# Mutating a nanobody against a fungal HPt domain protein

The starting design is a 115-residue nanobody set against a mostly helical surface of a fungal HPt domain-containing protein.

Target sequence: MASDDIVDHSIFDQLLEMDEDDEERSFSRDIVLNYFEQAETTFASMDNSLGAKDLPSLSRLGHFLKGSSAALGLTKVKASCEKIQHYGNLKDEHGSGSISEDEALKRIGALLAQTKEEYREAEDYLKKFYASA

Starting nanobody: EVQLVESGGGLVQTGDSLRLSCAASGSSSEPYAMAWFRQAPGKQRELVARVQSNGKIYYADFAKVRFTISRDTAKQTVYLQMSSLRPEDTAVYYCAVVVGLRIYWGQGTQVTVSS

A model of the two together, with the target as the first chain:
């Protein structure tokens, strides 16, 4: 069943206003499907950047997916992407203290695996949402 | 970053026509969709009409006969032509645009239809 900690409905429901009279919800469904495509592409790019030890690209990719995830109310994915953005800038998870490149890469490696799990949880939730709509 | 400028609202009489416009600026990407919503006092905001970049148009049932949505892609502007206005159409009308995955809202323009 849906949990507000997976998707923040105060944000996601604004999107649903755009197709409130459409039983198929085709407009919001297409937006969500577009997000899935962007997220999958971004995760693949993050994997490549991590292998190349490219911290600036990881920060940029984290910032991008943070914004996309925030727009749909995906709270966990947003929060994890923000940490990736900070680590890619050689900052701690709060963006305050500095960390080394080796520590940043280590933290991003672990966090990327966690972020993919959080994404799949949200993906499963949203797919069930549109299957029952 | 995206800025919406709404115009065309005002006080009109029952049976009059009115054209609302909303210009979007501050984005290099074409909006995926542009829409009009309205909110009457004490009621929830409701979709009036939506136009998508692929040309699809949607109208709420109350709007199908009397209202026409259109867009000028070159100006990134959406219009709502309202005809045969009734006191029940009195509301604040909001422009909304979708760029990327984000929805941007205008400040609203008041439409008041006197009997």
């Amino acid at each position: 069943m849906a949990s507000d900690d997976i998707v923040d409905h105060s944000i996601f429901d604004q999107l649903l206003e755009m197709d409130e009279d459409d039983e198929e919800r085709s407009f919001s469904r297409d937006i969500v499907l577009n997000y899935f495509e962007q997220a999958e592409t971004t995760f693949a790019s993050m994997d490549n950047s991590l292998g190349a030890k490219d911290l600036p690209s990881l920060s940029r990719l984290g910032h991008f997916l943070k914004g996309s995830s925030a727009a749909l109310g995906l709270t966990k994915v947003k929060a994890s992407c923000e940490k990736i953005q900070h680590y890619g800038n050689l900052k701690d998870e709060h963006g305050s203290g500095s960390i080394s490149e080796d520590e940043a890469l280590k933290r991003i490696g672990a966090l990327l695996a966690q972020t993919k799990e959080e994404y799949r949880e949200a993906e499963d939730y949203l797919k069930k949402f549109y299957a029952s709509a | 970053e995206v800025q919406l400028v709404e115009s065309g609202g005002g006080l009109v009489q029952t049976g009059d026509s009115l054209r609302l416009s909303c210009a979007a600026s501050g984005s290099s990407s074409e909006p995926y969709a542009m829409a009009w919503f309205r909110q009457a006092p004490g009621k929830q905001r409701e979709l009036v009409a939506r136009v998508q970049s692929n040309g699809k148009i949607y109208y709420a049932d109350f709007a199908k006969v009397r209202f026409t949505i259109s867009r000028d892609t070159a100006k990134q502007t959406v219009y709502l032509q309202m005809s045969s206005l009734r006191p029940e159409d009195t509301a604040v009308y909001y422009c909304a645009v979708v760029v990327g995955l984000r929805i941007y809202w205008g400040q609203g323009t008041q439409v008041t239809v006197s009997s």

Numbering is sequential along each chain, not by an antibody scheme. All structures and outcomes here are computed, and none is a laboratory measurement.

The nanobody's CDR1 and CDR2 loops gather around target Met18 and Phe27, while CDR3 reaches target Gln14, Leu15, Tyr35 and Ser68. The framework joins in: Arg45 forms a salt bridge with target Glu17, Trp105 hydrogen-bonds to target Gln14, and Leu47 makes a backbone hydrogen bond to target Glu20.

Each trial mutates the best design so far, called the reference. Mutated positions always belong to the nanobody.

## Tyr32Thr/Ala33Ile/Ala35Asp/Ile103Phe

Tyr32 touches target Phe27 and Ile31, Ala33 target Phe27, Ala35 target Met18, and Ile103 target Gln14 and Leu15. What happens when all four change?

The variant ranks far lower and cannot be placed reliably on the target. A charge beside target Met18 or crowding by the larger side chains could be responsible.

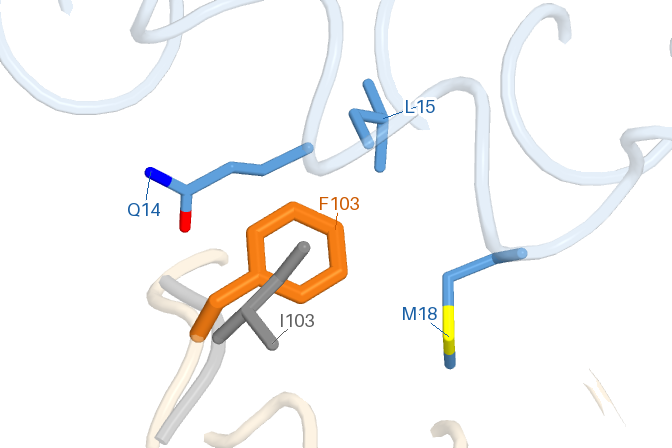
Ile103Phe is overlaid on the earlier pose near target Gln14, Leu15 and Met18, with the old side chain gray, the new one orange and target residues blue. Dashes in these pictures mark polar contacts in a single prediction; the text counts only contacts that most of the models share.

## Arg50Leu/Leu101Arg

Arg50 hydrogen-bonds to the backbone of target Met18 and lies against that residue and target Phe27. Leu101 meets target Tyr35 and Ser68. Can arginine and leucine trade places?

The predicted effect is strongly negative, and no dependable binding arrangement emerges. Leucine cannot supply arginine's side-chain hydrogen bond, and a charge may suit position 101 poorly.

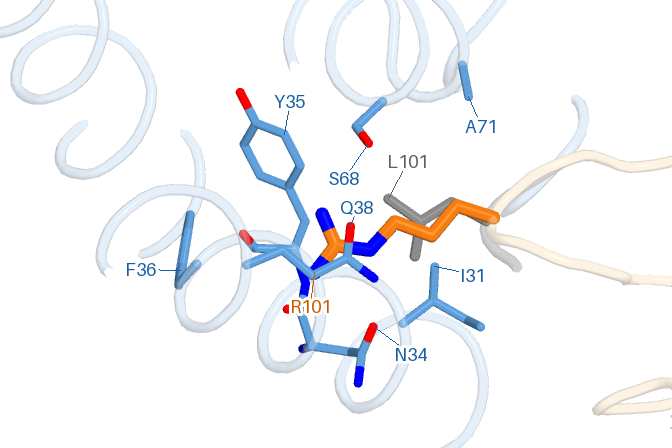
Leu101Arg is overlaid on the earlier pose near target Ile31, Tyr35 and Ser68.

## Arg50Glu/Gly100Asn

Arg50 holds the backbone of target Met18, whereas Gly100 has no consistent partner. How does a charge reversal fare alongside an added amide?

The pair is predicted to weaken binding greatly, leaving the placement uncertain. Glutamate cannot donate a hydrogen bond to a backbone carbonyl, and nearby target acids may repel it.

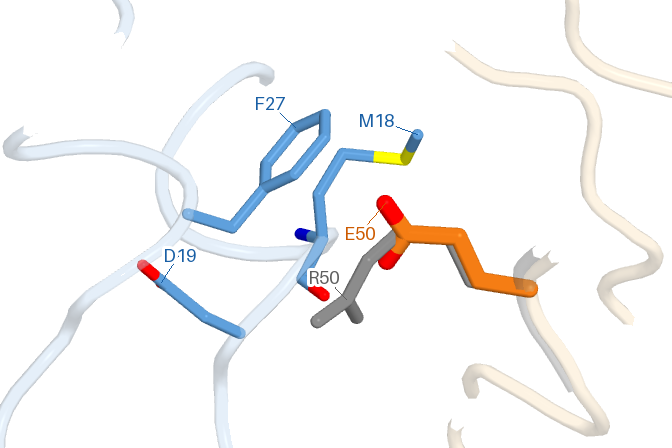
Arg50Glu is overlaid on the earlier pose beside target Met18, Asp19 and Phe27.

## Leu101Phe/Ile103Val

In CDR3, Leu101 rests on target Tyr35 and Ser68, and Ile103 on target Gln14 and Leu15. What if one grows and the other shrinks?

This is predicted to strengthen binding and becomes the reference. Phe101 keeps leucine's partners and adds target Ile31, Asn34, Gln38 and Leu72. Val103 retains its contacts, and Trp105 gains target Glu17. The broad ring plausibly fills space between helices, though its effect is not isolated.

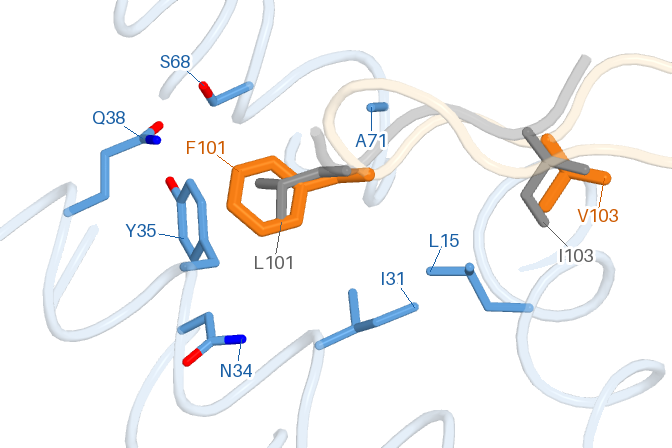
Leu101Phe/Ile103Val is shown with target Leu15, Ile31, Tyr35 and Ser68.

## Gln52Glu/Arg102Ala

Gln52 lies against target Phe27, and Arg102 only grazes target Ala71. What comes of adding an acid and removing a base?

The variant ranks higher, and both mutations are carried forward. Glu52 still meets target Phe27, while Ala102 settles against target Ala71. A methyl group may fit there more easily than a long, charged chain.

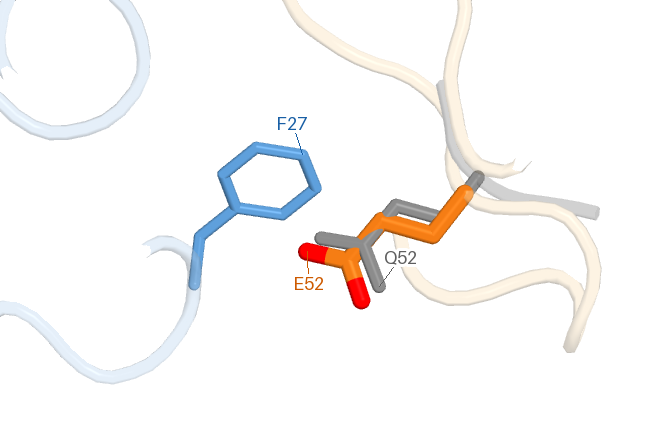
Gln52Glu is shown beside target Phe27.

## Glu52Val/Phe101Gln

Glu52 touches target Phe27, and Phe101 spans the patch around target Tyr35. Can the first turn nonpolar and the second polar?

The change is computed to be unfavorable. Val52 keeps its partner. Gln101 hydrogen-bonds to target Gln38 but loses target Asn34 and Ser68, suggesting that the new bond does not replace the ring's coverage.

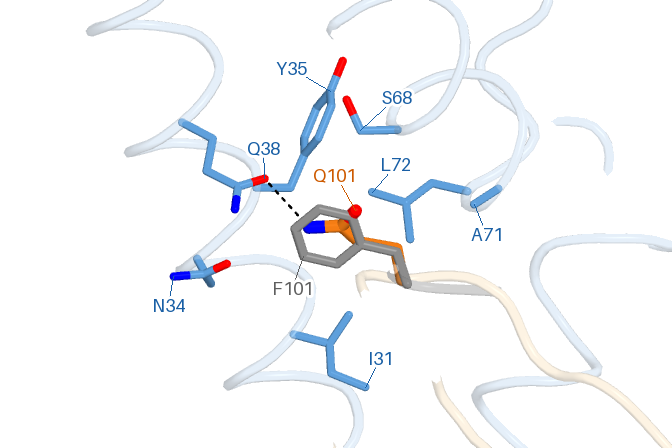
Phe101Gln is shown with target Ile31, Tyr35, Gln38 and Leu72.

## Arg50Glu/Tyr58Gly

Arg50 bonds to the backbone of target Met18, while Tyr58 merely brushes target Asp21. How do an acid and a glycine serve in these CDR2 positions?

They are predicted to be highly deleterious. Glu50 lacks the hydrogen bond and hardly reaches target Met18 or Phe27, and Gly58 has no lasting contact. Phe101 also loses target Leu72. Both Glu50 variants fare badly, which points toward that substitution.

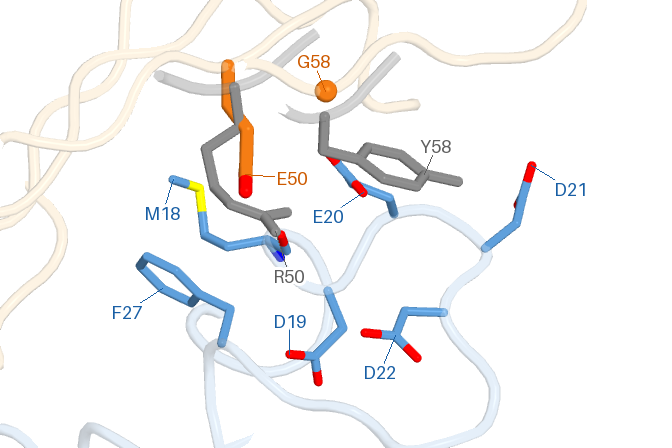
Arg50Glu/Tyr58Gly is shown with target Met18, Asp21 and Phe27.

## Val98Phe/Phe101Leu

Val98 touches target Phe27, and Phe101 sits among target Ile31, Tyr35 and Leu72. Can the ring move along CDR3?

The variant ranks much lower, with no trustworthy placement. Leu101 was compatible with a defined interface in the starting design, so crowding by Phe98 is a reasonable suspect.

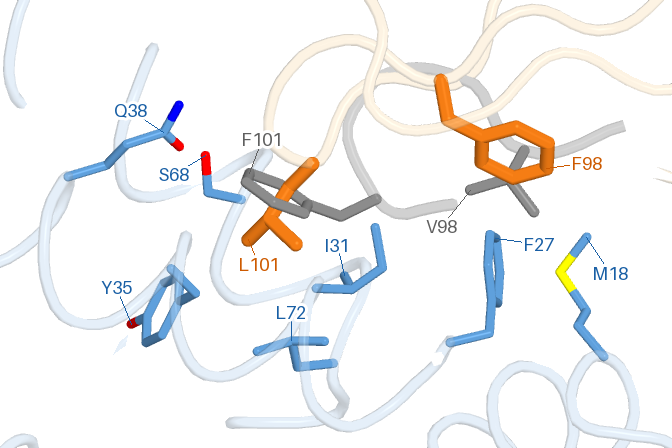
Val98Phe/Phe101Leu is shown with target Phe27, Ile31 and Tyr35.

## Val98Tyr/Gly100Tyr

Val98 meets target Phe27, and Gly100 skims target Ala71. What would two tyrosines do?

Their predicted effect is sharply negative. Tyr98 reaches target Leu15, Met18 and Phe27, but Tyr100 finds no stable partner and the nanobody repositions. Arg50 gains a salt bridge to target Asp22, Leu47's backbone bond moves from target Glu20 to Asp21, and Ala35 and Phe37 lose contacts. The added bulk probably displaces the interface.

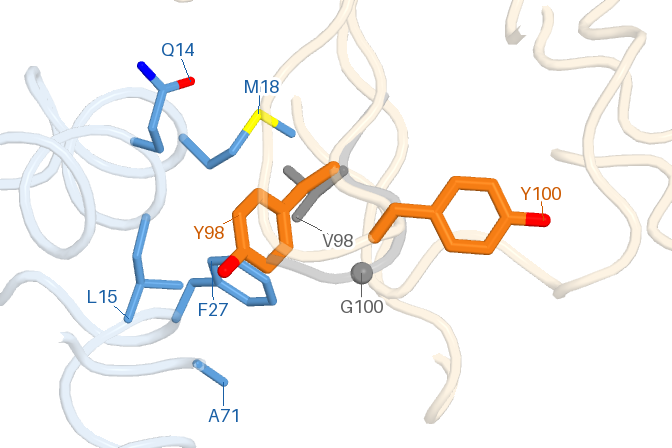
Val98Tyr/Gly100Tyr is shown near target Leu15, Met18, Phe27 and Ala71, with the old binder overlaid on the new pose.

## Glu52Ile/Tyr58Glu

Glu52 rests on target Phe27, and Tyr58 lightly touches target Asp21. What if the acid sits at 58, with isoleucine at 52?

This is computed to be very unfavorable. Ile52 keeps target Phe27, but Glu58 engages nothing consistently, perhaps repelled by the target's acidic loop. Val103 and Trp105 gain target Met18, while Ala35 loses it and Leu47 loses its backbone hydrogen bond.

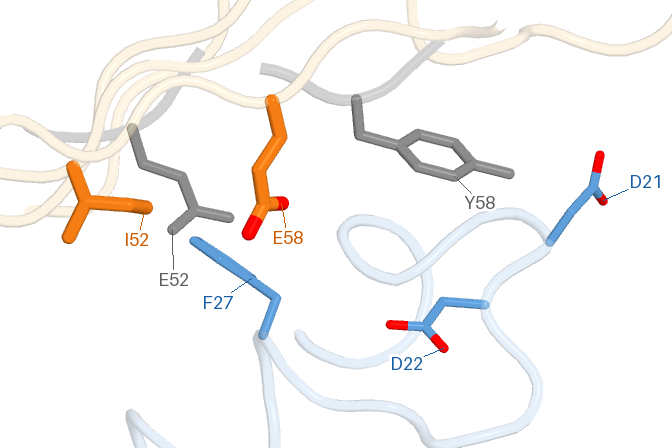
Glu52Ile/Tyr58Glu is shown with target Asp21, Asp22 and Phe27.

## Arg50Met/Tyr58Asp

Arg50 offers both a hydrogen bond to target Met18 and nonpolar contact, while Tyr58 sits at the edge of target Asp21. How do methionine and aspartate compare?

They are predicted to weaken binding. Met50 preserves contact with target Met18 and Phe27 but not the bond, and Asp58 has no regular partner. Either the missing bond or another acid near the acidic loop could explain it.

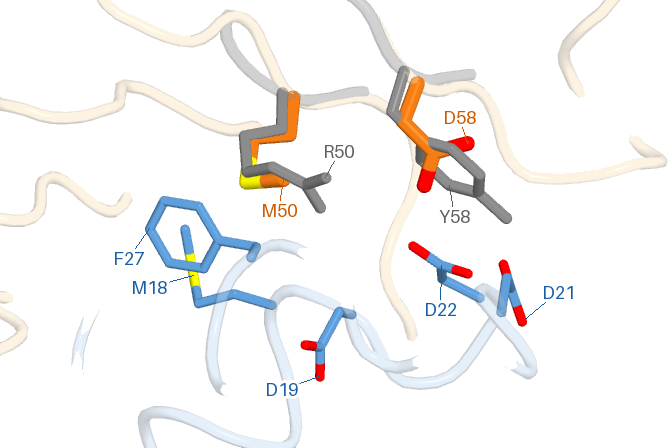
Arg50Met/Tyr58Asp is shown with target Met18, Asp21 and Phe27.

## Tyr58Ser/Gly100Phe/Phe101Ile/Ala102Ser

Tyr58 grazes target Asp21, Gly100 and Ala102 border target Ala71, and Phe101 covers the target's Tyr35 patch. Can the ring shift back one position amid these changes?

The variant ranks far lower. Ser58 hydrogen-bonds to target Glu20 and Phe100 reaches target Gln38, Phe64 and Ser68. However, Ile101 misses target Asn34, Tyr35 and Gln38, Ser102 scarcely meets target Ala71, and Leu47's backbone bond disappears. The new contacts apparently fail to compensate.

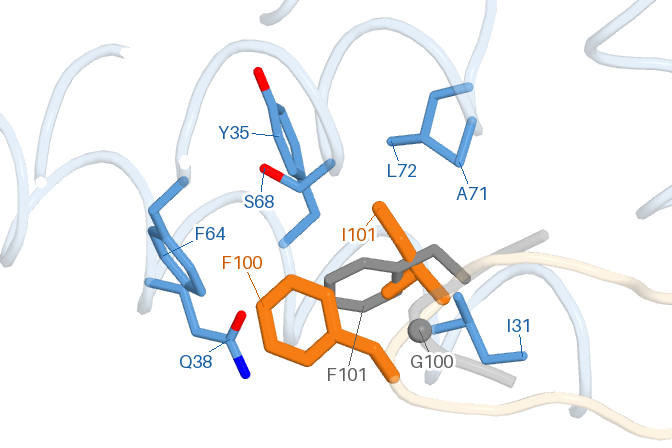
Gly100Phe/Phe101Ile is shown with target Tyr35, Gln38, Phe64 and Ser68.

## Lys56Ser/Val98Ile/Phe101Asn/Ala102Leu

Lys56 brushes target Ser26, Val98 touches target Phe27, Phe101 lies across the target's Tyr35 patch, and Ala102 meets target Ala71. What follows from enlarging 98 and 102 while shortening the others?

The set is predicted to be strongly deleterious. Ile98 adds target Met18 and Ile31, Leu102 keeps its partner, and Ser56 has none. Asn101 retains only target Ile31, making the lost ring a likely contributor.

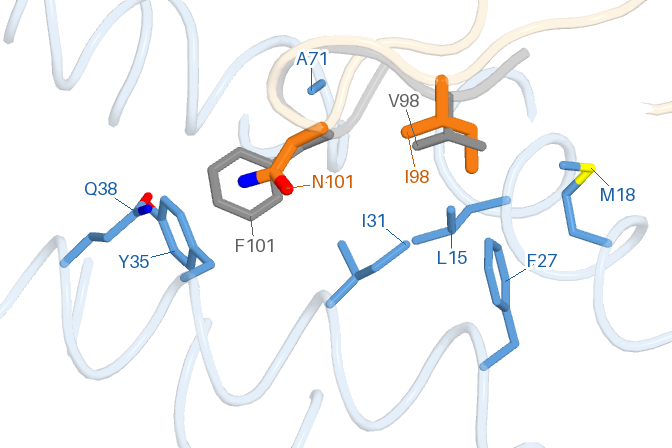
Val98Ile/Phe101Asn is shown with target Met18, Phe27, Ile31 and Tyr35.

## Glu52Gln/Ser53Arg

Glu52 contacts target Phe27, while Ser53 has no persistent partner. Does making CDR2 more positive matter?

The change is predicted to be neutral, and the reference stays. Gln52 still touches target Phe27, and Arg53 finds no partner either. This hints that Arg102Ala mattered more than Gln52Glu in their shared gain.

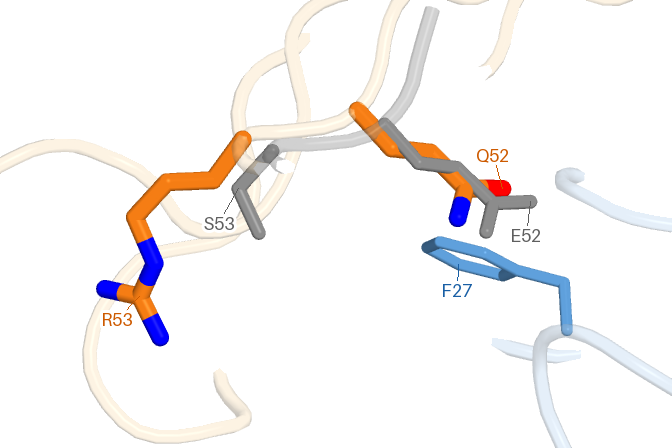
Glu52Gln/Ser53Arg is shown near target Phe27.

## Ala33Gly/Val98Ala

Ala33 and Val98 both lie against target Phe27. What happens when both are trimmed?

The predicted effect is negative. Ala98 keeps the contact, but Gly33 only skirts target Met18 and Phe27. Lys56 gains a hydrogen bond to target Ser26, while Trp105 loses its bond to target Gln14. Shrinking both together may leave the interface underfilled.

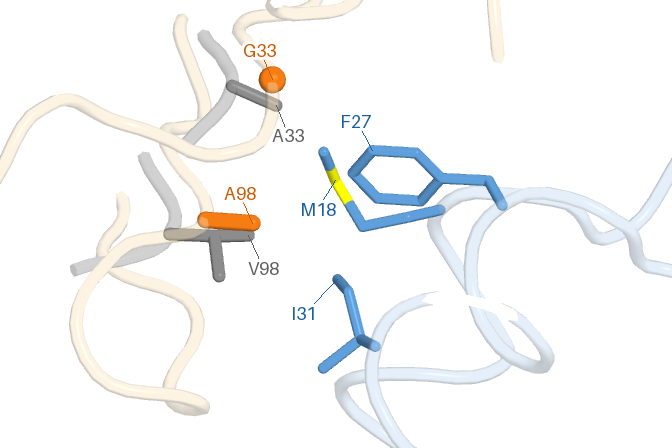
Ala33Gly/Val98Ala is shown with target Met18, Phe27 and Ile31.

## Tyr32Glu/Ala33Gly/Tyr58His/Gly100Gln

In the reference, Tyr32 has no consistent contact, Ala33 touches target Phe27, and Tyr58 and Gly100 graze target Asp21 and Ala71, respectively. How does this largely polar set fare?

It is predicted to be beneficial and becomes the reference. Glu32 meets target Ile31, His58 hydrogen-bonds to target Asp21, and Val98 gains target Leu15. Gly33 and Gln100 make only glancing contact. Histidine plausibly suits the acidic loop, but no single mutation can be credited.

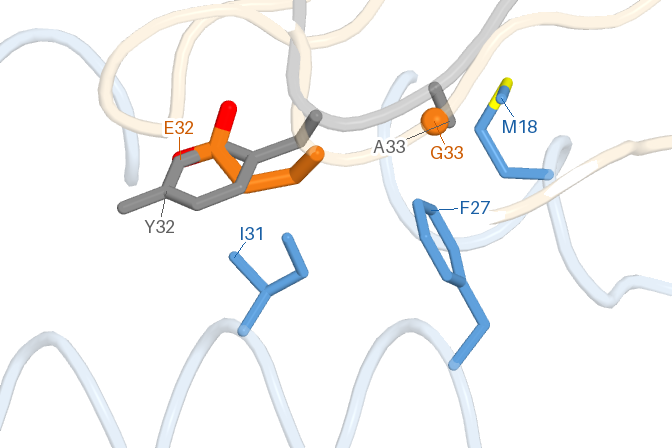
Tyr32Glu/Ala33Gly is shown with target Met18, Phe27 and Ile31.

## What this target wants from a binder

The best design carries Tyr32Glu/Ala33Gly/Gln52Glu/Tyr58His/Gly100Gln/Leu101Phe/Arg102Ala/Ile103Val. It ranks far higher than the start, with a confidently predicted interface.

Final nanobody: EVQLVESGGGLVQTGDSLRLSCAASGSSSEPEGMAWFRQAPGKQRELVARVESNGKIHYADFAKVRFTISRDTAKQTVYLQMSSLRPEDTAVYYCAVVVQFAVYWGQGTQVTVSS

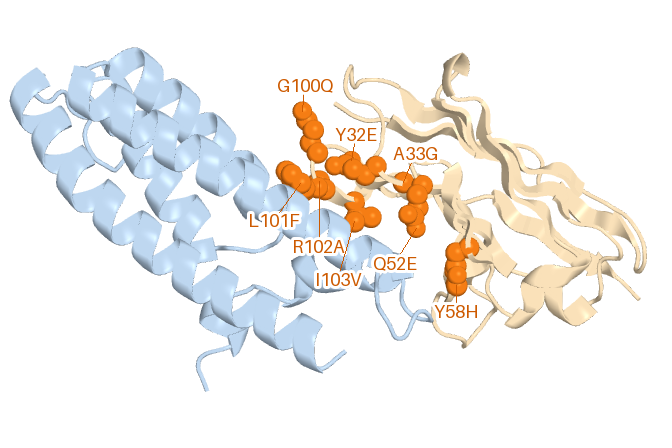
The final complex shows the target in pale blue, the nanobody in pale orange and side chains that differ from the start as orange spheres.

The predictions favor phenylalanine at nanobody position 101, spread across target Ile31, Asn34, Tyr35, Gln38, Ser68 and Leu72. They also favor Arg50, which combines a bond to the backbone of target Met18 with contact against target Phe27. Compact nonpolar residues suit positions 35, 98, 102 and 103. Glutamate or glutamine serves at 52, and His58 offers a hydrogen-bonding partner to target Asp21. Framework Phe37, Arg45, Leu47 and Trp105 support the target's Gln14 to Glu20 stretch.

Since mutations always came in groups, the cautions are inferences. The predictions argue against replacing Arg50 or Phe101, placing acids at 58, putting aromatic rings at 98 or 100, and shrinking 33 and 98 together.